# A nanobody against an ACT domain-containing protein: design review

## The surface being covered

The binder covers one face of a small domain, where polar and greasy strand residues lie beside an acidic strand edge and are framed by loops and the end of a helix. The target is the amino acid-binding ACT domain-containing protein from Alteromonadaceae, and the sequence used may be one domain of it. The binder is a nanobody. All structures and binding outcomes described here come from computation; none is an experimental result.

Target sequence: MTHTINLIAQSRPETMERVLRVVRHRGFALNAVEMKNCDQSNTVNIQLTVSGERPISNLEHQLKKLYDVTELELNSALSQSAVAMNA

Starting nanobody, the first template: QVKLQESGGGLVQPGESLTLSCAVSVRSGRIFSMGWYRQAPGKQREMVASIGSRVGTKYLDSVKGRFTVSRDNTKNTVKLQMNSLKPEDTAIYYCNAYINTGTGIDQYWGQGTQVTVSS

This is the structural model for those sequences.
């Protein structure tokens, strides 16, 4: 099953490594990563596309606990575009 | 189409309190998180507090226990209660929000409100 996760985090040297480590430790395959920096606030928007058979809530729960992560949104499989509406 | 407006700043003495408020006006979109940053003269803007619907609250270590961020979802308002203020808290405080208006999640800022803690 494929999931898209949007993260908002403070941009520190270790931030992306910590995010990716959590994905691996929770047993998800990483299919894609997109990253957009905002220099004004020193933050980063990270979009992860992951796949796996384990409950996605385990990954979500651990990502929430990362010190630098200030918000996340989970969009489940079959999203046809990045403009999918939040309802 | 997105507007953020801060209020509540001012001049106070050390140990006093202030409450900052920010009203977020958005015609179409979903607010993912809201928060407060500050910038003192000659320094980089730093996150003070954030509040997200899924993550909850996060604070700068130096303000933990003194500052409290809260959100009124019915009015799209975020507040920062600042207690036990110190001279090092002197800065322009900016309201911040991450909003998905249908084309992705983008960051929006207010104009800032001055907080001055005199020694």
């Amino acid at each position: 099953m494929t999931h898209t996760i949007n993260l908002i985090a403070q941009s520190r040297p270790e931030t992306m490594e910590r995010v990716l480590r959590v994905v691996r430790h929770r047993g998800f395959a990483l299919n894609a990563v997109e990253m957009k920096n905002c220099d004004q606030s020193n933050t980063v928007n990270i979009q992860l596309t992951v796949s796996g058979e384990r409950p996605i809530s385990n990954l979500e729960h651990q990502l929430k606990k990362l010190y630098d992560v200030t918000e996340l949104e989970l969009n489940s499989a079959l999203s046809q575009s990045a403009v999918a509406m939040n309802a | 189409q997105v507007k953020l407006q801060e209020s509540g700043g001012g001049l106070v003495q050390p140990g006093e309190s202030l409450t900052l408020s920010c009203a977020v006006s958005v015609r179409s979109g979903r607010i993912f998180s809201m928060g407060w940053y500050r910038q003192a003269p000659g320094k980089q803007r730093e996150m003070v507090a954030s509040i997200g619907s899924r993550v909850g609250t996060k604070y700068l270590d130096s303000v933990k226990g003194r500052f409290t961020v809260s959100r009124d979802n019915t009015k799209n308002t975020v507040k920062l209660q600042m207690n036990s203020l110190k001279p090092e808290d002197t800065a322009i405080y900016y309201c911040n929000a991450y909003i998905n208006t249908g084309t992705g999640i983008d960051q929006y800022w207010g104009q800032g409100t001055q907080v001055t803690v005199s020694s």

Numbering runs sequentially along each chain. On the target, Asn6, Ile8, Gln10, Thr43 and Asn45 form the strand face, and Thr70, Glu71, Leu72 and Glu73 form the acidic edge. Lys64 lies in a helix, while Cys38 to Ser41 and Leu66 to Val69 lie in loops. In the starting model, the binder's CDR1 and CDR2 meet the acidic edge and CDR3 reaches across the strand face. Binder framework residues, among them Tyr37, Arg45 and Trp109, touch the loop around target Gln40 and Ser41.

## Strand face and acidic edge

The first candidate carries two swaps, F32L in CDR1 and Y98F in CDR3. Binder Phe32 packs on target Glu71 and Glu73, while Tyr98 packs on Ile8 and hydrogen bonds to Thr43. The modelled interface improves, and both swaps enter the template. Leu32 keeps its predecessor's contacts; Phe98 gives up the hydrogen bond but packs on both Ile8 and Thr43. Binder Asn100 also gains a hydrogen bond to Glu73. A less polar residue at 98 probably suits Ile8, though the two swaps are not separated.

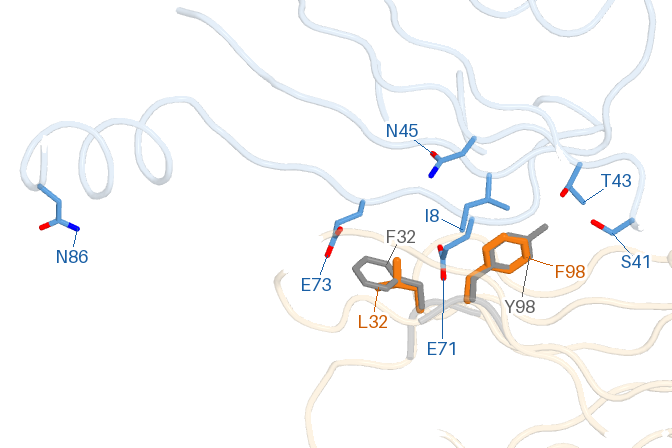
Close-up of F32L and Y98F, with old side chains gray, new ones orange and target residues including Ile8, Thr43, Glu71 and Glu73 blue. These views use one predicted model apiece and draw its polar contacts as dashes; the description keeps to bonds found in a majority of the models.

The next candidate changes CDR2 with R54K and Y59E. Arg54 forms a salt bridge with target Glu60, packs on Leu72 and makes backbone hydrogen bonds to Lys64 and Glu71, although its charge sits close to that of Lys64. Tyr59 only grazes Tyr67. Predicted binding is essentially unchanged, so the template stays. Lys54 retains just the backbone bond to Glu71, and Glu59 has no lasting contact. Perhaps the lost salt bridge is offset by less crowding of like charges.

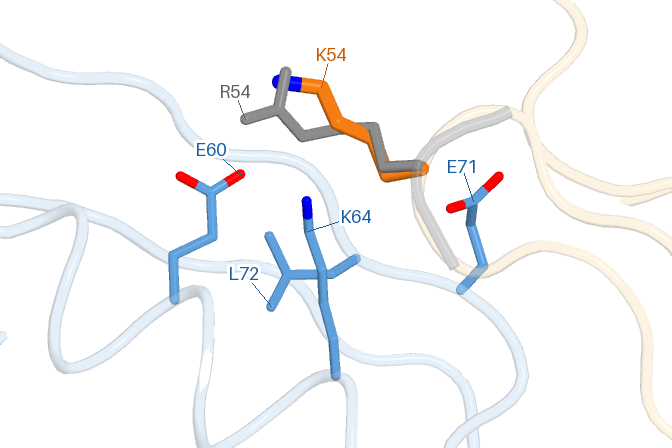
Close-up of R54K beside target residues Glu60, Lys64, Glu71 and Leu72.

S33F and Q107N come together in the following candidate. Ser33, in CDR1, packs on target Glu71; Gln107, in CDR3, hydrogen bonds to Ser41. The predicted effect is negative, and neither swap is kept. The model does not place either new side chain reliably, so contacts give little explanation. Phenylalanine is much bulkier than serine, which may be hard to fit against the acidic edge, but the share owed to Asn107 is unknown.

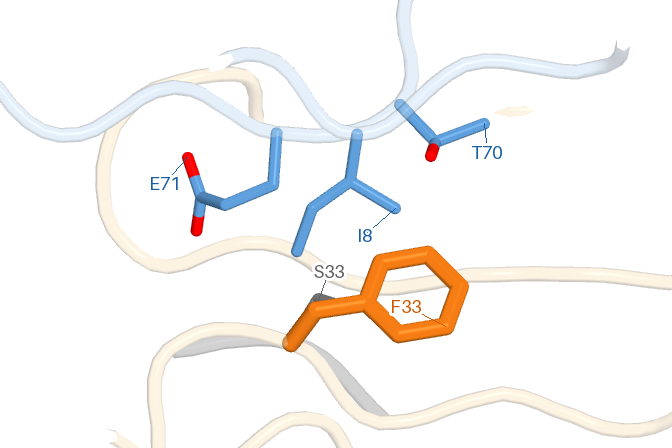
Close-up of S33F near target residues Ile8, Thr70 and Glu71.

Tryptophan is then placed at two positions, through L32W and Y59W. Leu32 packs on target Glu71 and Glu73, and Tyr59 lightly touches Tyr67. The modelled interface deteriorates and the template is retained, even though Trp32 adds contact with Ile8 and a hydrogen bond to Glu73, and Trp59 makes a backbone hydrogen bond to Tyr67. Elsewhere the binder loses Phe98 packing on Thr43, Ile105 packing on Asn6 and the Asn100 bond to Glu73. The larger ring at 32 may disturb its CDR3 neighbours.

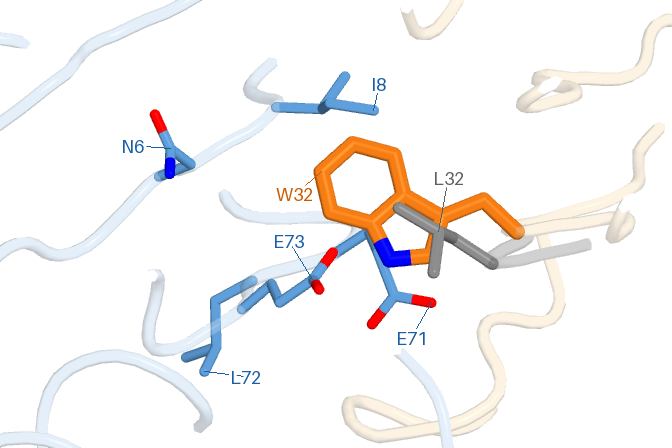
Close-up of L32W with target residues Asn6, Ile8, Glu71, Leu72 and Glu73.

Another candidate pairs L32F with Q107H. Here Leu32 again packs on target Glu71 and Glu73, and Gln107 hydrogen bonds to Ser41. Predicted binding is weaker, leaving the template as it was. Phe32 touches the same two glutamates, but His107 scarcely reaches Ser41, and packing by Val55 on Val69 and by Phe98 on Thr43 disappears. The lost hydrogen bond at 107 is a plausible contributor, although Phe32 could also be responsible.

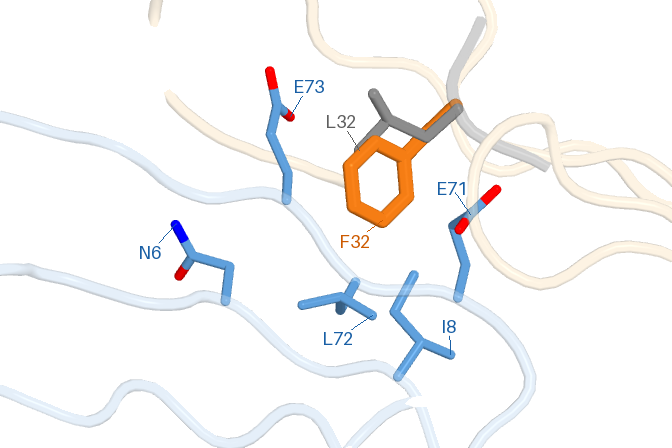
Close-up of L32F with target residues Asn6, Ile8, Glu71, Leu72 and Glu73.

## CDR2 and its CDR1 and CDR3 neighbours

Two adjacent CDR2 residues change in the next candidate: S53R and R54Y. Ser53 hydrogen bonds to target Glu71 through both backbone and side chain. Arg54 has the contacts already described, including the salt bridge with Glu60 and the uneasy proximity to Lys64. The predicted effect is positive, and both swaps join the template. Arg53 keeps the backbone bond to Glu71. Tyr54 loses the salt bridge but retains its backbone bonds to Lys64 and Glu71 and packs on Glu71 and Glu73; Ser33 also gains a backbone bond to Glu71. Removing a positive charge from beside Lys64 may help, though the pair cannot be split.

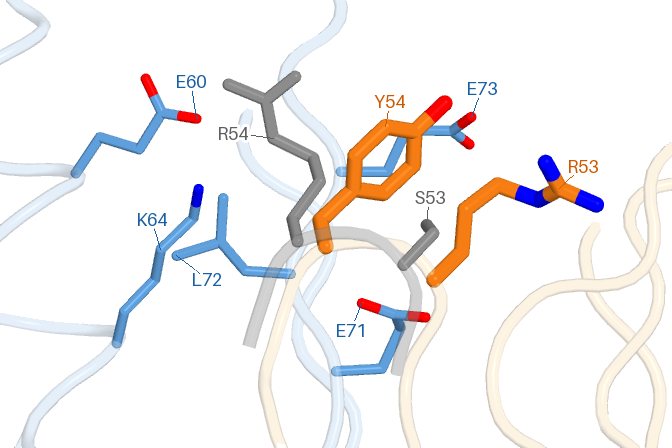
Close-up of S53R and R54Y around target residues Glu60, Lys64, Glu71, Leu72 and Glu73.

With that loop in place, a candidate alters CDR1 through R30S and L32M. Arg30 forms a salt bridge with target Glu73, and Leu32 packs on Glu71 and Glu73. Predicted binding becomes much weaker, and the template does not change. Ser30 still hydrogen bonds to Glu73, and Met32 spreads over Ile8, Glu71, Leu72 and Glu73. However, Ser33 loses its backbone bond to Glu71, and Tyr54 loses its bond to Lys64 and its packing on Glu73. Giving up a positive charge opposite Glu73 is the likeliest cost, but Met32 may share the blame.

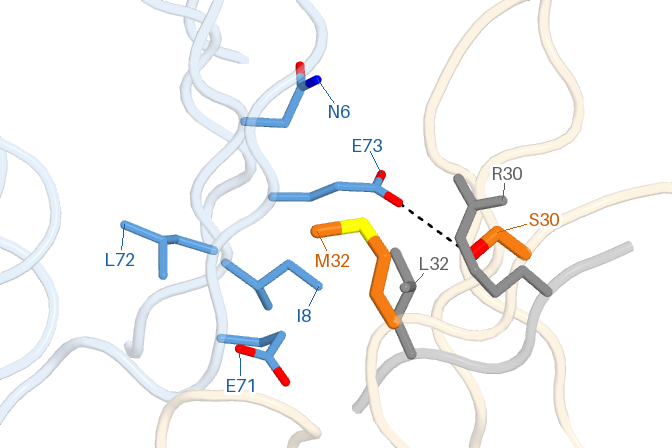
Close-up of R30S and L32M with target residues Asn6, Ile8, Glu71, Leu72 and Glu73.

L32F and F98Y together bring back the starting residues at both positions, now alongside Arg53 and Tyr54. Leu32 packs on target Glu71 and Glu73; Phe98 packs on Ile8 and Thr43. The modelled interface deteriorates sharply, and neither swap is adopted. Phe32 reaches Asn6 and Ile8 as well as the glutamates, and Tyr98 regains its hydrogen bond to Thr43, but Tyr54 and Ser33 lose the same contacts as in the previous candidate. The bulkier Phe32 may crowd the altered CDR2 loop.

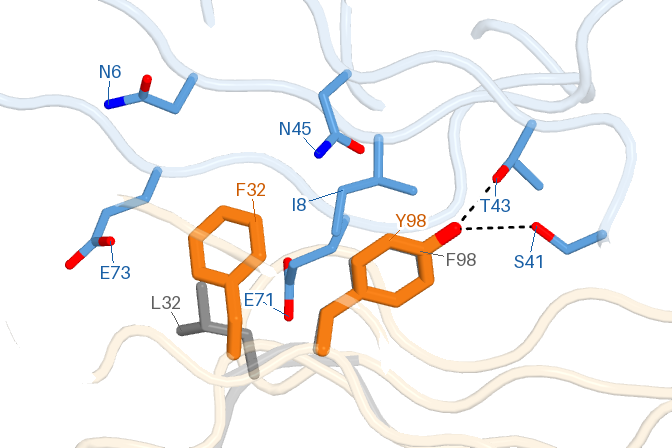
Close-up of L32F and F98Y with target residues including Asn6, Ile8, Thr43, Glu71 and Glu73.

A single swap, R53Q, tests the CDR2 arginine, whose listed contact is a backbone hydrogen bond to target Glu71. The predicted effect is negative, so Arg53 remains. Gln53 makes the same backbone bond, while Ser33 loses its own to Glu71. The direct contacts at 53 therefore do not explain the result; losing a positive charge near the acidic edge may matter.

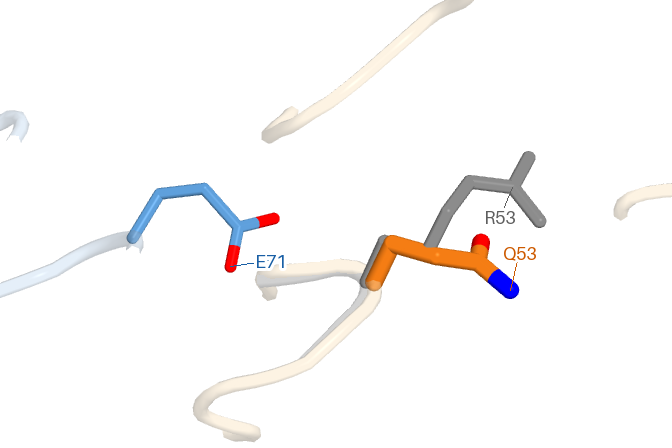
Close-up of R53Q beside target residue Glu71.

V55Y is also tried alone. Val55 packs on target Lys64, Thr70, Glu71 and Leu72 and makes a backbone hydrogen bond to Glu71. Predicted binding is far weaker, and the valine stays in the template. Tyr55 has no reliably modelled position. The likely problem is size: this site is surrounded by target residues, and tyrosine is much larger than valine.

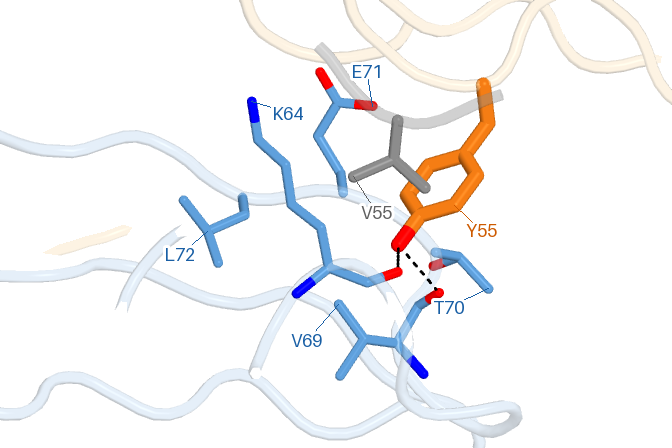
Close-up of V55Y among target residues Lys64, Val69, Thr70, Glu71 and Leu72.

## The Tyr67 loop and the CDR3 rim

Y59N changes the edge of CDR2, where Tyr59 makes a backbone hydrogen bond to target Tyr67. The modelled interface shows no clear change, and the template keeps its tyrosine. Asn59 merely brushes Tyr67. The tyrosine side chain seems to contribute little here, consistent with its having no listed side-chain contact.

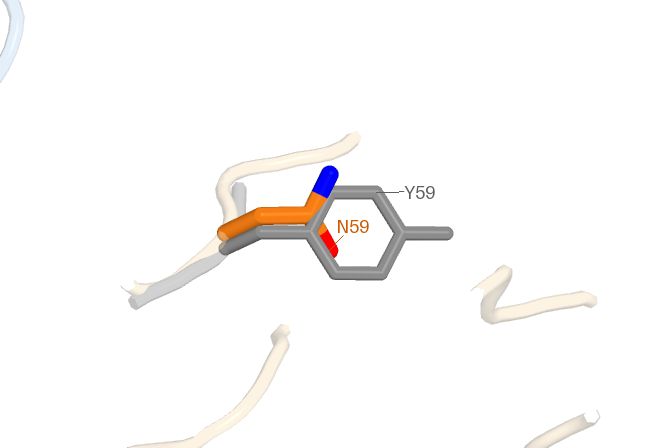
Close-up of Y59N, with no target residue close enough to be drawn.

In CDR3, I105S replaces an isoleucine that packs on target Asn6. Predicted binding is again about level, and the swap is not carried forward. Ser105 loses that packing, though its backbone hydrogen bonds to Asn45. Small framework contacts shift toward Thr43 and Ser41, while Ser33 loses its backbone bond to Glu71. These gains and losses may roughly cancel; isoleucine's greasy side chain has only a polar partner in Asn6.

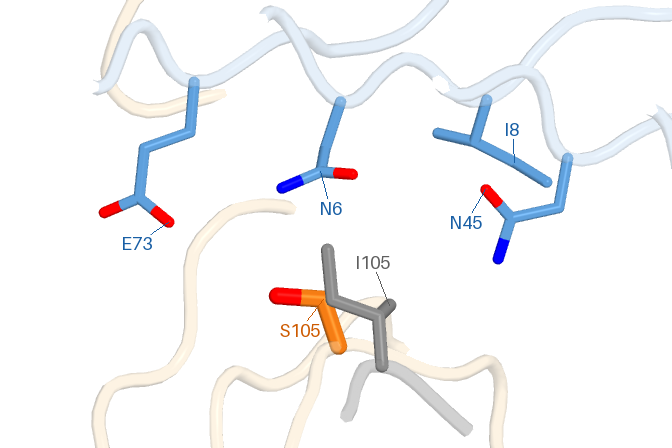
Close-up of I105S with target residues Asn6, Ile8, Asn45 and Glu73.

F98L and D106K form the next CDR3 candidate. Phe98 packs on target Ile8 and Thr43, whereas Asp106 comes only marginally near Lys36. The predicted effect is neutral, and the template is unchanged. Leu98 packs on Ile8 and Glu71, and Lys106 finds no stable partner. Leucine can still offer Ile8 a greasy surface, but the pairing hides whether one swap offsets the other.

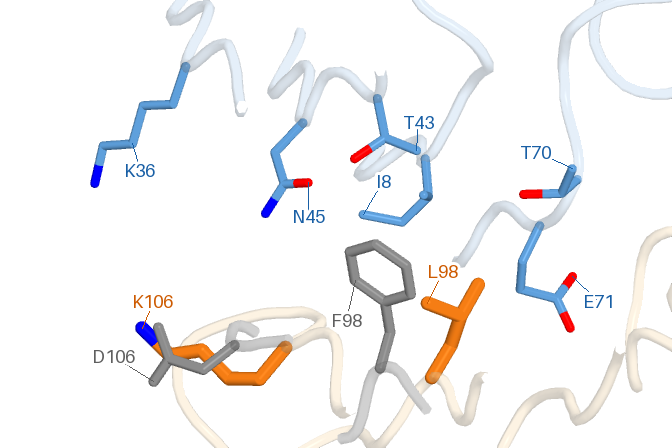
Close-up of F98L and D106K with target residues including Ile8, Lys36, Thr43 and Glu71.

K58R returns to CDR2. The side chain of Lys58 hydrogen bonds to the backbone of target Leu66, Tyr67 and Val69. The modelled interface improves, and Arg58 enters the template. It keeps those bonds, adds one to the backbone of Lys64 and packs on Tyr67, though binder Asp61 loses a hydrogen bond to Tyr67. Arginine's greater capacity for hydrogen bonding is the probable advantage.

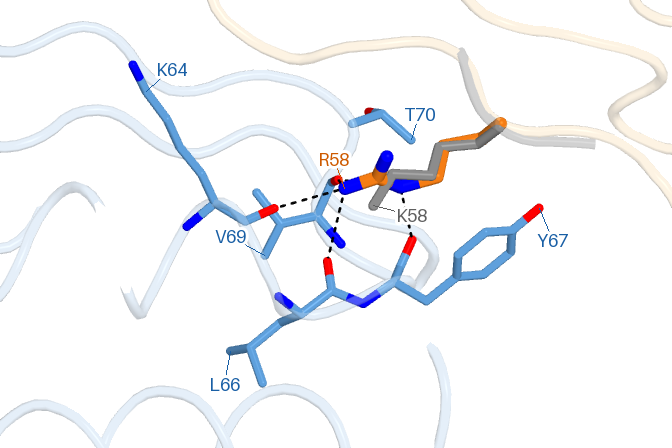
Close-up of K58R with target residues Lys64, Leu66, Tyr67, Val69 and Thr70.

L32Q and V55L are tested together. Leu32 packs on target Glu71 and Glu73, and Val55 packs on Lys64, Thr70 and Glu71. Predicted binding falls heavily, and both original residues stay. Neither replacement is confidently placed. Glutamine removes a greasy side chain at 32, while leucine is larger than valine at 55; either could contribute.

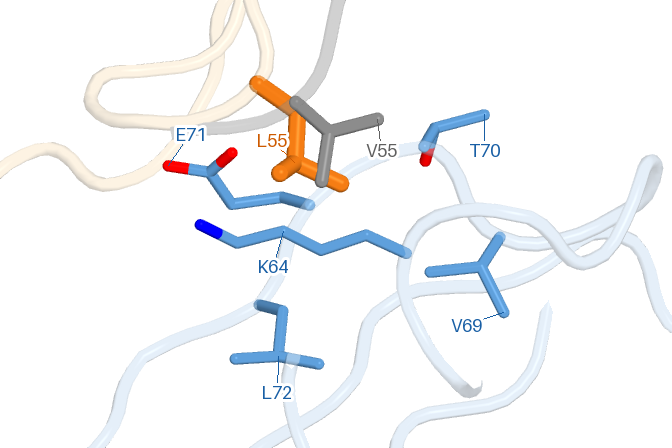
Close-up of V55L with target residues Lys64, Val69, Thr70, Glu71 and Leu72.

D106K is then made alone, on the template containing Arg58. Asp106 now forms a salt bridge with target Lys36. Predicted binding is stronger, and Lys106 is carried forward. The new lysine has no steady target contact, but binder Tyr37 gains a hydrogen bond to Thr43 and Arg45 gains one to Gln40. Simple charge pairing would favor aspartate, so the local contacts do not explain the gain.

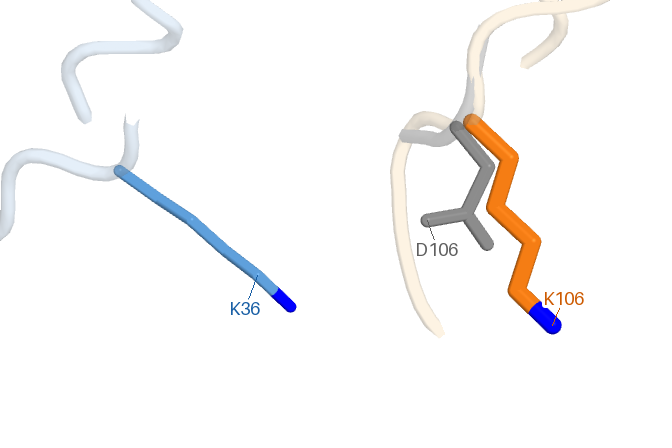
Close-up of D106K near target residue Lys36.

## The overall best design

The strongest predicted design combines F32L, S53R, R54Y, K58R, Y98F and D106K. Its predicted advantage over the starting nanobody is large.

Final nanobody: QVKLQESGGGLVQPGESLTLSCAVSVRSGRILSMGWYRQAPGKQREMVASIGRYVGTRYLDSVKGRFTVSRDNTKNTVKLQMNSLKPEDTAIYYCNAFINTGTGIKQYWGQGTQVTVSS

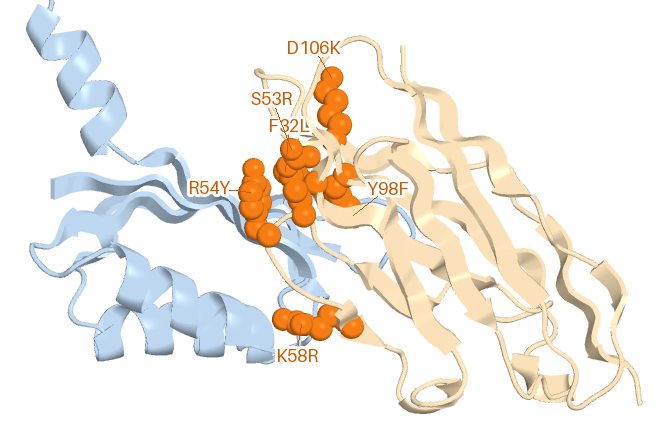
The whole final complex, with the target pale blue, the binder pale orange and side chains that differ from the start shown as orange spheres.

## What this target wants from a binder

The predictions favor a CDR1 and CDR2 surface fitted closely to the acidic edge. Val55 has the clearest size limit: tyrosine alone is strongly unfavorable, and leucine fares badly in a pair. Keep a compact, greasy residue there. At 32, leucine is the favored choice; phenylalanine, tryptophan, methionine and glutamine all accompany weaker predictions, but always with another swap. Ser33 is best left small, with the same caution.

Positive charge is useful opposite Glu71 and Glu73. Arg53 has direct support from its glutamine replacement, while Arg30 is worth keeping for its salt bridge. Tyr54 is favored as Arg53's partner, not proven alone. Arg58 is the clearest polar anchor, with a side chain that can hydrogen bond to the backbone of the target's Tyr67 loop.

Over the strand face, a greasy residue at 98 is a sensible choice: phenylalanine is favored, and leucine remains possible. Keep Gln107 for its polar contacts, since both replacements occur in weaker pairs. Positions 59 and 105 tolerate the single swaps tried, so they offer room to vary. Lys106 is favored in the final setting, but for reasons the contacts leave open. Above all, avoid adding bulk beside the acidic edge merely to gain contacts: Trp32 and Phe32 show that more touching need not mean stronger predicted binding.